Designing a minibinder against a peptidase C39 domain-containing protein

The surface this binder covers runs across helices, strands and loops of a peptidase C39 domain-containing protein from Actinomycetaceae. It combines aliphatic patches with aromatic side chains, and several arginines lie among them. The binder is a 94-residue miniprotein that meets this surface with three helices. All structures and binding outcomes here come from computation, and none from experiment.

Target sequence: MHRQATDTTCGIAAALQVASKHVPSVKKYADMNAAEAALQQERVHRIASRMGMPWPRSLGTSPWAMTSLLSRATGLKYRRYAWIPGIEDLALSALKRDEDVAFFTGGGTLKVKEPWCFADVIPRHVITASMRGDQIEIFEPAEGKYWTMEWSDFVARSRSRTRERAFGNWQRVLVAVIPEGM

Starting binder sequence: DDPKDPNSFASFLALLAEDVSDPEAQLRQAPEQWRELEGWFRALLEIAVKEDGLSPGQERKGRRPRRATLRAMGRPYLRWVARLEREVAALRAQ

Predicted starting complex, target first:
Amino acid sequence: MHRQATDTTCGIAAALQVASKHVPSVKKYADMNAAEAALQQERVHRIASRMGMPWPRSLGTSPWAMTSLLSRATGLKYRRYAWIPGIEDLALSALKRDEDVAFFTGGGTLKVKEPWCFADVIPRHVITASMRGDQIEIFEPAEGKYWTMEWSDFVARSRSRTRERAFGNWQRVLVAVIPEGM
Amino acid sequence: DDPKDPNSFASFLALLAEDVSDPEAQLRQAPEQWRELEGWFRALLEIAVKEDGLSPGQERKGRRPRRATLRAMGRPYLRWVARLEREVAALRAQ
Repeated sequence: MHRQATDTTCGIAAALQVASKHVPSVKKYADMNAAEAALQQERVHRIASRMGMPWPRSLGTSPWAMTSLLSRATGLKYRRYAWIPGIEDLALSALKRDEDVAFFTGGGTLKVKEPWCFADVIPRHVITASMRGDQIEIFEPAEGKYWTMEWSDFVARSRSRTRERAFGNWQRVLVAVIPEGM
Repeated sequence: DDPKDPNSFASFLALLAEDVSDPEAQLRQAPEQWRELEGWFRALLEIAVKEDGLSPGQERKGRRPRRATLRAMGRPYLRWVARLEREVAALRAQ
């Protein structure tokens, strides 16, 4: 699966990873070379930048754009949520239905050992997850790599190098984009 | 690459294009989107204070997040809205 082609296309690469599983016209995307895949990411990015409100490049693709991208990619109706109590169960329920969930990550980095500051609640990066057996499989588009872990490890608030690598070197989930049930 | 060919990548781009908004529509959506973001910042900051610890100098132990702190978190977003308003106003004046 292709990694993000630029610093600002993490959400696009994540959405195309999901679309490649569900949309016939996107199934060949995984077999493209890097230059062709980068071209398709840019074409999608130009359209997504016009979905909802403009979003600064340093924050990647907006939660509103991700909602539209994933809804079109799957045929399901996606909604966006702050990562608060109760949303973990909603995300897990969707994963158990074999549906894809996107997560916005942010907060402290592996290089910073400082406590939270107010900037740490701003979404920075996008990953996607699906169920793989009894575990969660994560696509992390900065490296273009898959990670597998238990749901309990995914939602833990303790420090974890493996989880933070799967989050694109961010410490926290901040926002989830989840399909509605039924 | 033909957008009318259901097996071409261009057909997916055509489907996505149905969700595109013009700058004026984006500006009309901005107040609702800001209210949603402000709600998220408030909820996430409360979790950070209670469970993850707030950065030194933002909150003292046992205090709720201040309104000024919540507003500061939204300033980058509000600056973008202000820039969009100026761009729409400039286009309408032409």

Each variant is compared with its parent, the best design up to that point. Mutations are always in the binder.

1. Isoleucine in place of Phe12, in the first helix, is predicted to be severely damaging. In the parent, the ring rests against the target's Ala19, Val23 and Val26. The variant cannot be placed reliably on the target, so its contacts are unknown. A smaller, branched side chain probably fails to fill the space that the ring occupies, even though both are hydrophobic. Phe12 stays.

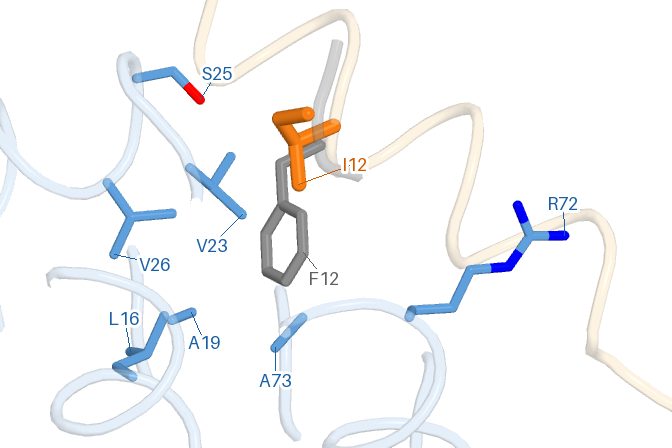
Isoleucine (orange) in place of Phe12 (gray), with target residues in blue, including Ala19, Val23 and Val26. Dashes in these pictures mark polar contacts in a single prediction; the description keeps to bonds found in a majority of the models.

2. Isoleucine in place of Glu18, also in the first helix, is predicted to be tolerated, with no real gain. A salt bridge to the target's Arg72 gives way to packing against the same residue, while a few contacts come and go elsewhere. Arginine has a hydrocarbon stem as well as a charged tip, which may let it accept either partner. The parent is kept.

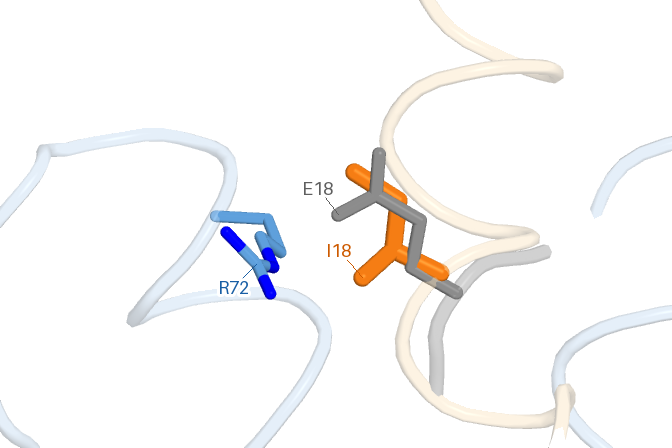
Isoleucine in place of Glu18, with the target's Arg72.

3. With methionine in place of Trp40, in the second helix, computed binding goes up. Tryptophan lies against the target's Pro63, Arg80, Ala82 and Val175, whereas methionine keeps only Ala82 and Val175. The binder's Asp52 also loses its salt bridge to the target's Arg157. These losses do not explain the gain, though a slimmer, flexible side chain may settle more easily against the target's strands. This variant becomes the parent.

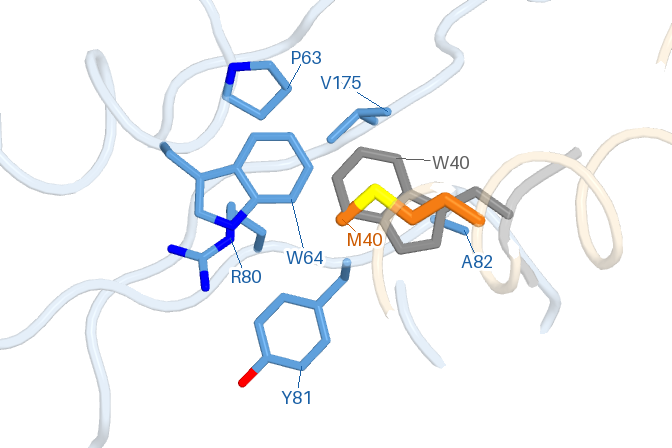
Methionine in place of Trp40, with the target's Pro63, Arg80, Ala82 and Val175.

4. Valine in place of Leu15 and leucine in place of Ala17 are together predicted to be harmless, leaving the design about level. On the first helix, valine preserves the contact with the target's Arg72, and the new leucine packs against the target's Ile47, which alanine only grazes. Added hydrophobic contact is evidently no guarantee of a gain, and neither mutation is retained.

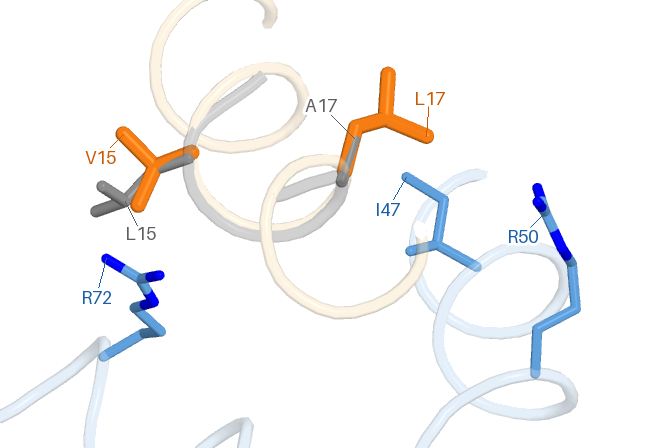
Valine in place of Leu15 and leucine in place of Ala17, with the target's Ile47, Arg50 and Arg72.

5. Aspartate in place of Glu51, in the second helix, leaves computed binding essentially unchanged. Both acids form a salt bridge with the target's Arg157. The long arginine side chain can presumably accommodate a partner that is one carbon shorter. Glu51 remains.

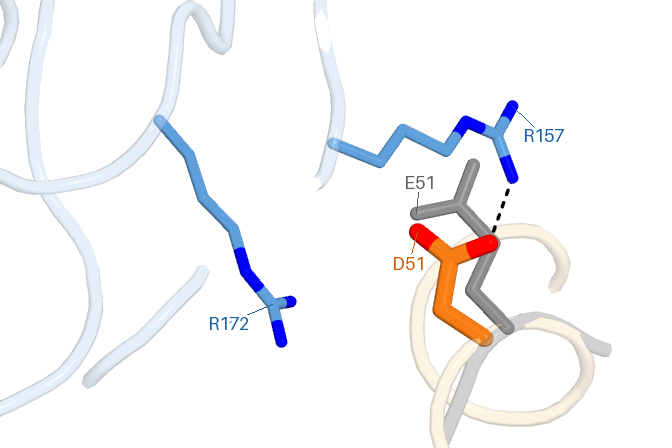
Aspartate in place of Glu51, with the target's Arg157 and Arg172.

6. Glutamate in place of Gln33, combined with phenylalanine in place of Met40, is predicted to be harmful. Both sit in the second helix. Glutamate keeps the hydrogen bond to the backbone of the target's Met53, but packs against that residue instead of the target's Trp64. Phenylalanine retains the target's Val175 and trades its Ala82 for Arg80 and Tyr81. A poor fit for aromatic rings here would agree with variant 3, but the new charge could also be responsible. The parent stands.

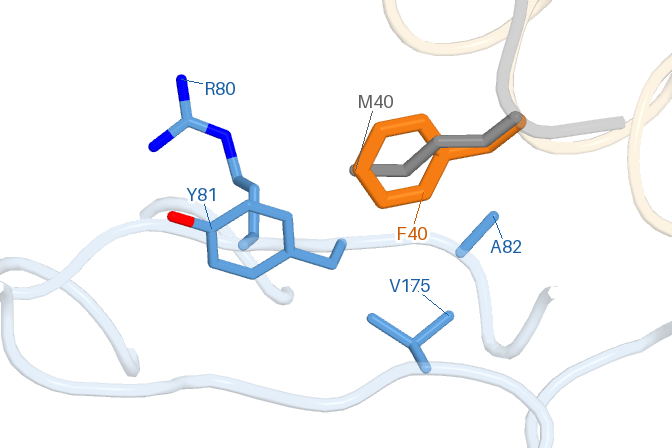
Phenylalanine in place of Met40, with the target's Arg80, Tyr81, Ala82 and Val175.

7. Glutamate in place of Leu54, in a binder loop, is predicted to be neutral. Neither side chain makes a lasting contact with the target in these models, which probably explains why so large a change in chemistry matters so little. Leucine is kept.

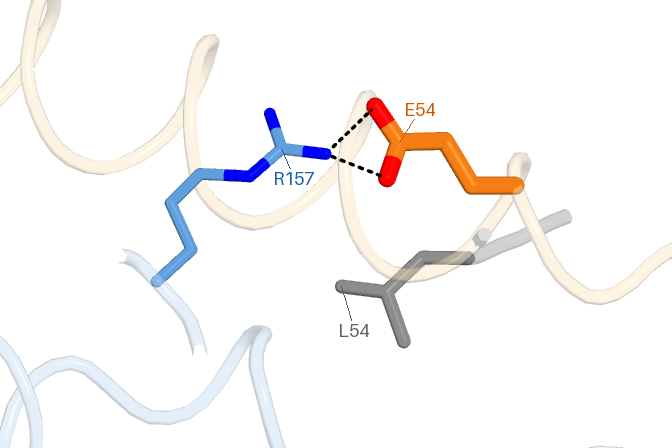
Glutamate in place of Leu54, with the parent laid onto the variant's pose and the target's Arg157 drawn.

8. With valine in place of Ala10 and glutamine in place of Met40, computed binding goes down. Valine, in the first helix, only brushes the target's Arg43, as alanine does. Glutamine still meets the target's Ala82 but no longer its Val175. Elsewhere, the binder's Ser11 loses a hydrogen bond to the target's Ser25, and the binder's Leu37 parts from the target's Trp55. Valine is a poorer helix former than alanine, and glutamine is more polar than methionine, so either could contribute. Neither is carried forward.

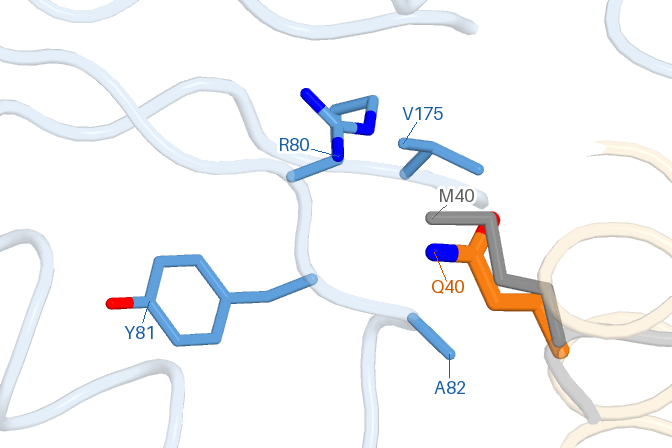
Glutamine in place of Met40, with the target's Arg80, Tyr81, Ala82 and Val175.

9. Alanine in place of Asn7, in the loop before the first helix, is predicted to make little difference. Both residues merely skim the target's Ser25, so the amide appears to add little to the interface. The parent is unchanged.

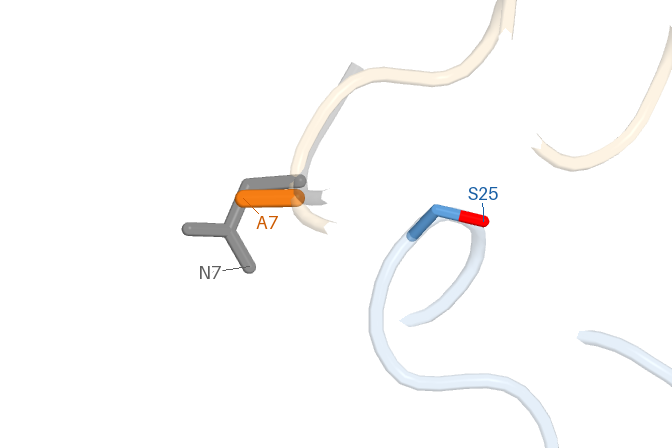
Alanine in place of Asn7, with the target's Ser25.

10. Valine in place of Leu16 and glutamate in place of Ile47 are jointly predicted to be advantageous. In the first helix, valine keeps the target's Ile47, Leu69 and Arg72 but gives up its Val44 and Met51. The binder's nearby Phe12, Ala17 and Asp19 gain contacts, suggesting that the helix settles a little differently. In the second helix, glutamate maintains the packing against the target's Ile84 and also reaches its Pro85. The credit cannot be assigned to either mutation alone, and both pass into the new parent.

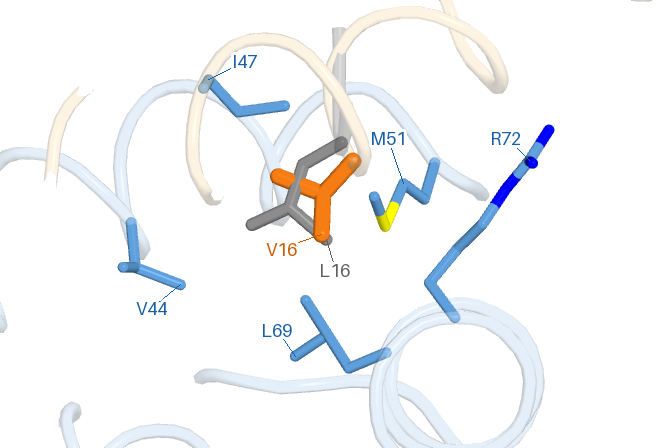
Valine in place of the binder's Leu16, with the target's Val44, Ile47, Met51, Leu69 and Arg72.

11. Serine in place of Glu36, in the second helix, is predicted to be damaging. Glutamate packs against the target's Trp64, hydrogen bonds to it, and forms a salt bridge with the target's Arg80. Serine scarcely reaches either residue. The site seems to call for the length and charge that glutamate supplies, and Glu36 stays.

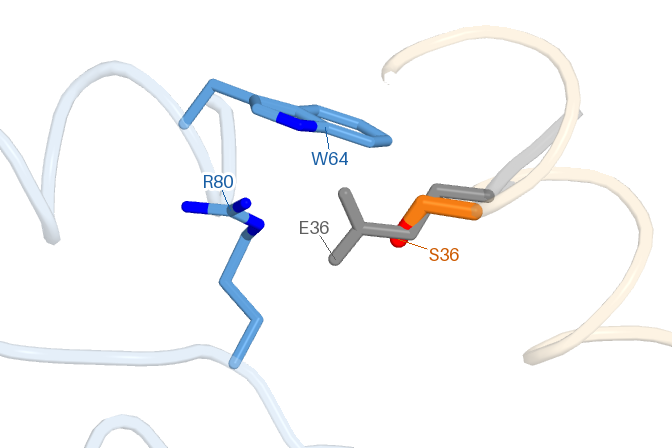
Serine in place of Glu36, with the target's Trp64 and Arg80.

12. Aspartate in place of Phe9, along with tryptophan in place of Val16, is predicted to be harmful. In the first helix, Phe9 nestles among the target's Leu16, Val26, Tyr29, Gln40 and Val44, and aspartate exchanges all of this for a salt bridge to the target's Arg43. Tryptophan reaches the target's Ala19, Val44, Met51, Leu69 and Arg72, and hydrogen bonds to the Leu69 backbone. The binder shifts, drawing its Phe12 away from the target's Ala19 and Val23. Lost aromatic packing, crowding by tryptophan or both may be the cause. The parent is retained.

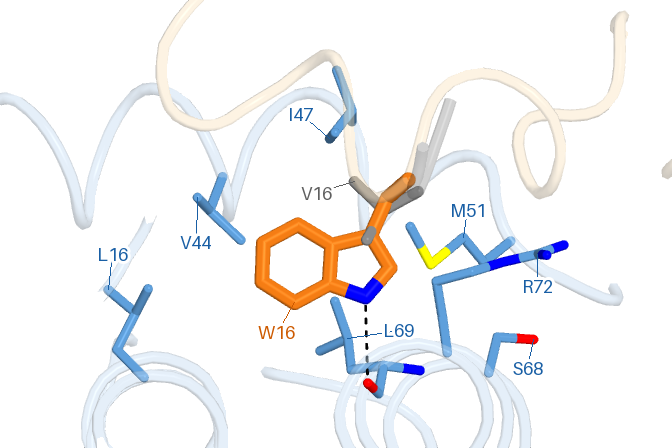
Tryptophan in place of Val16, with the target's Val44, Ile47, Met51, Leu69 and Arg72.

13. With serine in place of Ala10, computed binding holds steady. The hydroxyl turns a glancing contact with the target's Arg43 into a hydrogen bond. Such a bond may be worth little when water can satisfy both partners just as well. Alanine remains.

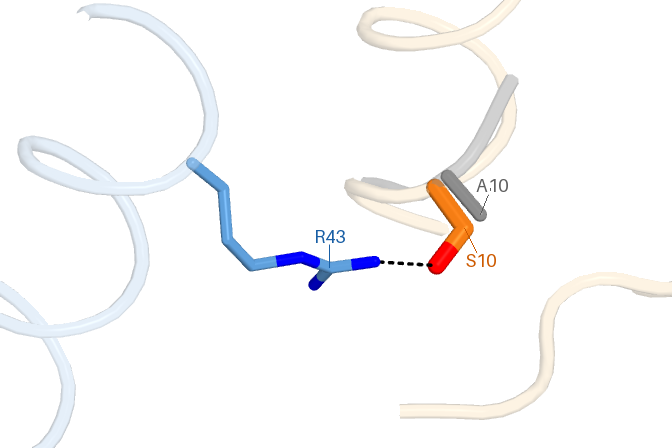
Serine in place of Ala10, with the target's Arg43.

14. Glutamate in place of Pro65, in the third helix, is predicted to be helpful. Proline hardly meets the target's Phe118, while glutamate packs against this loop residue and hydrogen bonds to its backbone. The binder's Leu54 and Lys61 now engage the target's Trp116, and the binder's Asp52 gains a salt bridge to the target's Arg172, although some packing is lost elsewhere. The benefit may come from these new contacts, from relieving a helix of a proline, or from both. This variant becomes the parent.

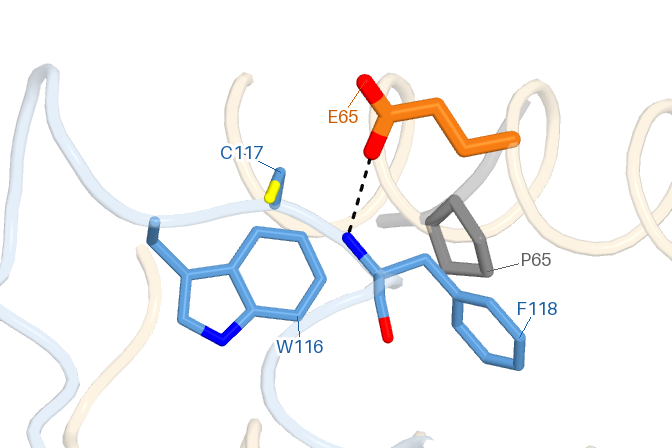
Glutamate in place of Pro65, with the target's Trp116, Cys117 and Phe118.

15. Glutamine in place of Met40, this time alone, is predicted to be tolerated, with no clear change. Methionine in this parent touches the target's Val175, and glutamine touches its Ala82 instead. A flexible side chain of about this size therefore seems sufficient, even when polar. This casts some suspicion on the valine in variant 8, though the two parents differ. Methionine is kept.

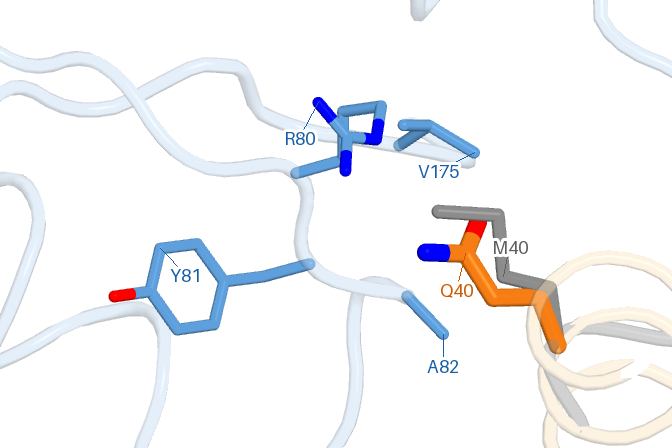
Glutamine in place of Met40, with the target's Arg80, Tyr81, Ala82 and Val175.

The best design overall is variant 14, whose predicted binding is far better than that of the start and whose interface is modelled with confidence. It carries valine in place of Leu16, methionine in place of Trp40, and glutamate in place of both Ile47 and Pro65.

Final binder sequence: DDPKDPNSFASFLALVAEDVSDPEAQLRQAPEQWRELEGMFRALLEEAVKEDGLSPGQERKGRRERRATLRAMGRPYLRWVARLEREVAALRAQ

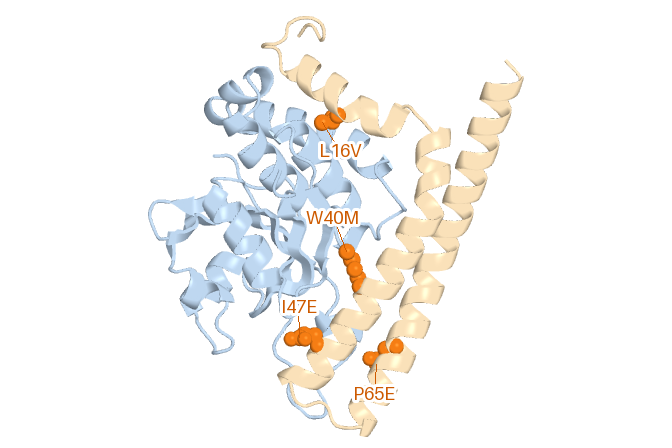
The final complex, with the target in pale blue, the binder in pale orange and the side chains that differ from the start as orange spheres.

On the binder's first helix, the predictions favor aromatic rings at positions 9 and 12, set into the hydrophobic patch around the target's Val26. The evidence is clearest for Phe12, which is mutated alone. Aliphatic side chains at binder positions 13 and 16 cover the target's Ile47, and acids at 18 and 19 pair with its Arg72, although the charge at 18 is dispensable.

On the second helix, they favor a long acidic side chain at position 36, facing the target's Trp64 and Arg80, and a flexible, medium-sized one at position 40. The binder's Leu37 and Leu44 supply hydrophobic packing, and its Glu47 is supported only in combination with Val16. On the third helix, they favor glutamate over proline at position 65, beside the target's Phe118.

The predictions argue against isoleucine at binder position 12, a short neutral residue at 36, tryptophan at 40, and an acid at 9 combined with a bulky ring at 16. They offer little reward for the substitutions tried at binder positions 7 and 54, or for an extra hydrogen bond from position 10.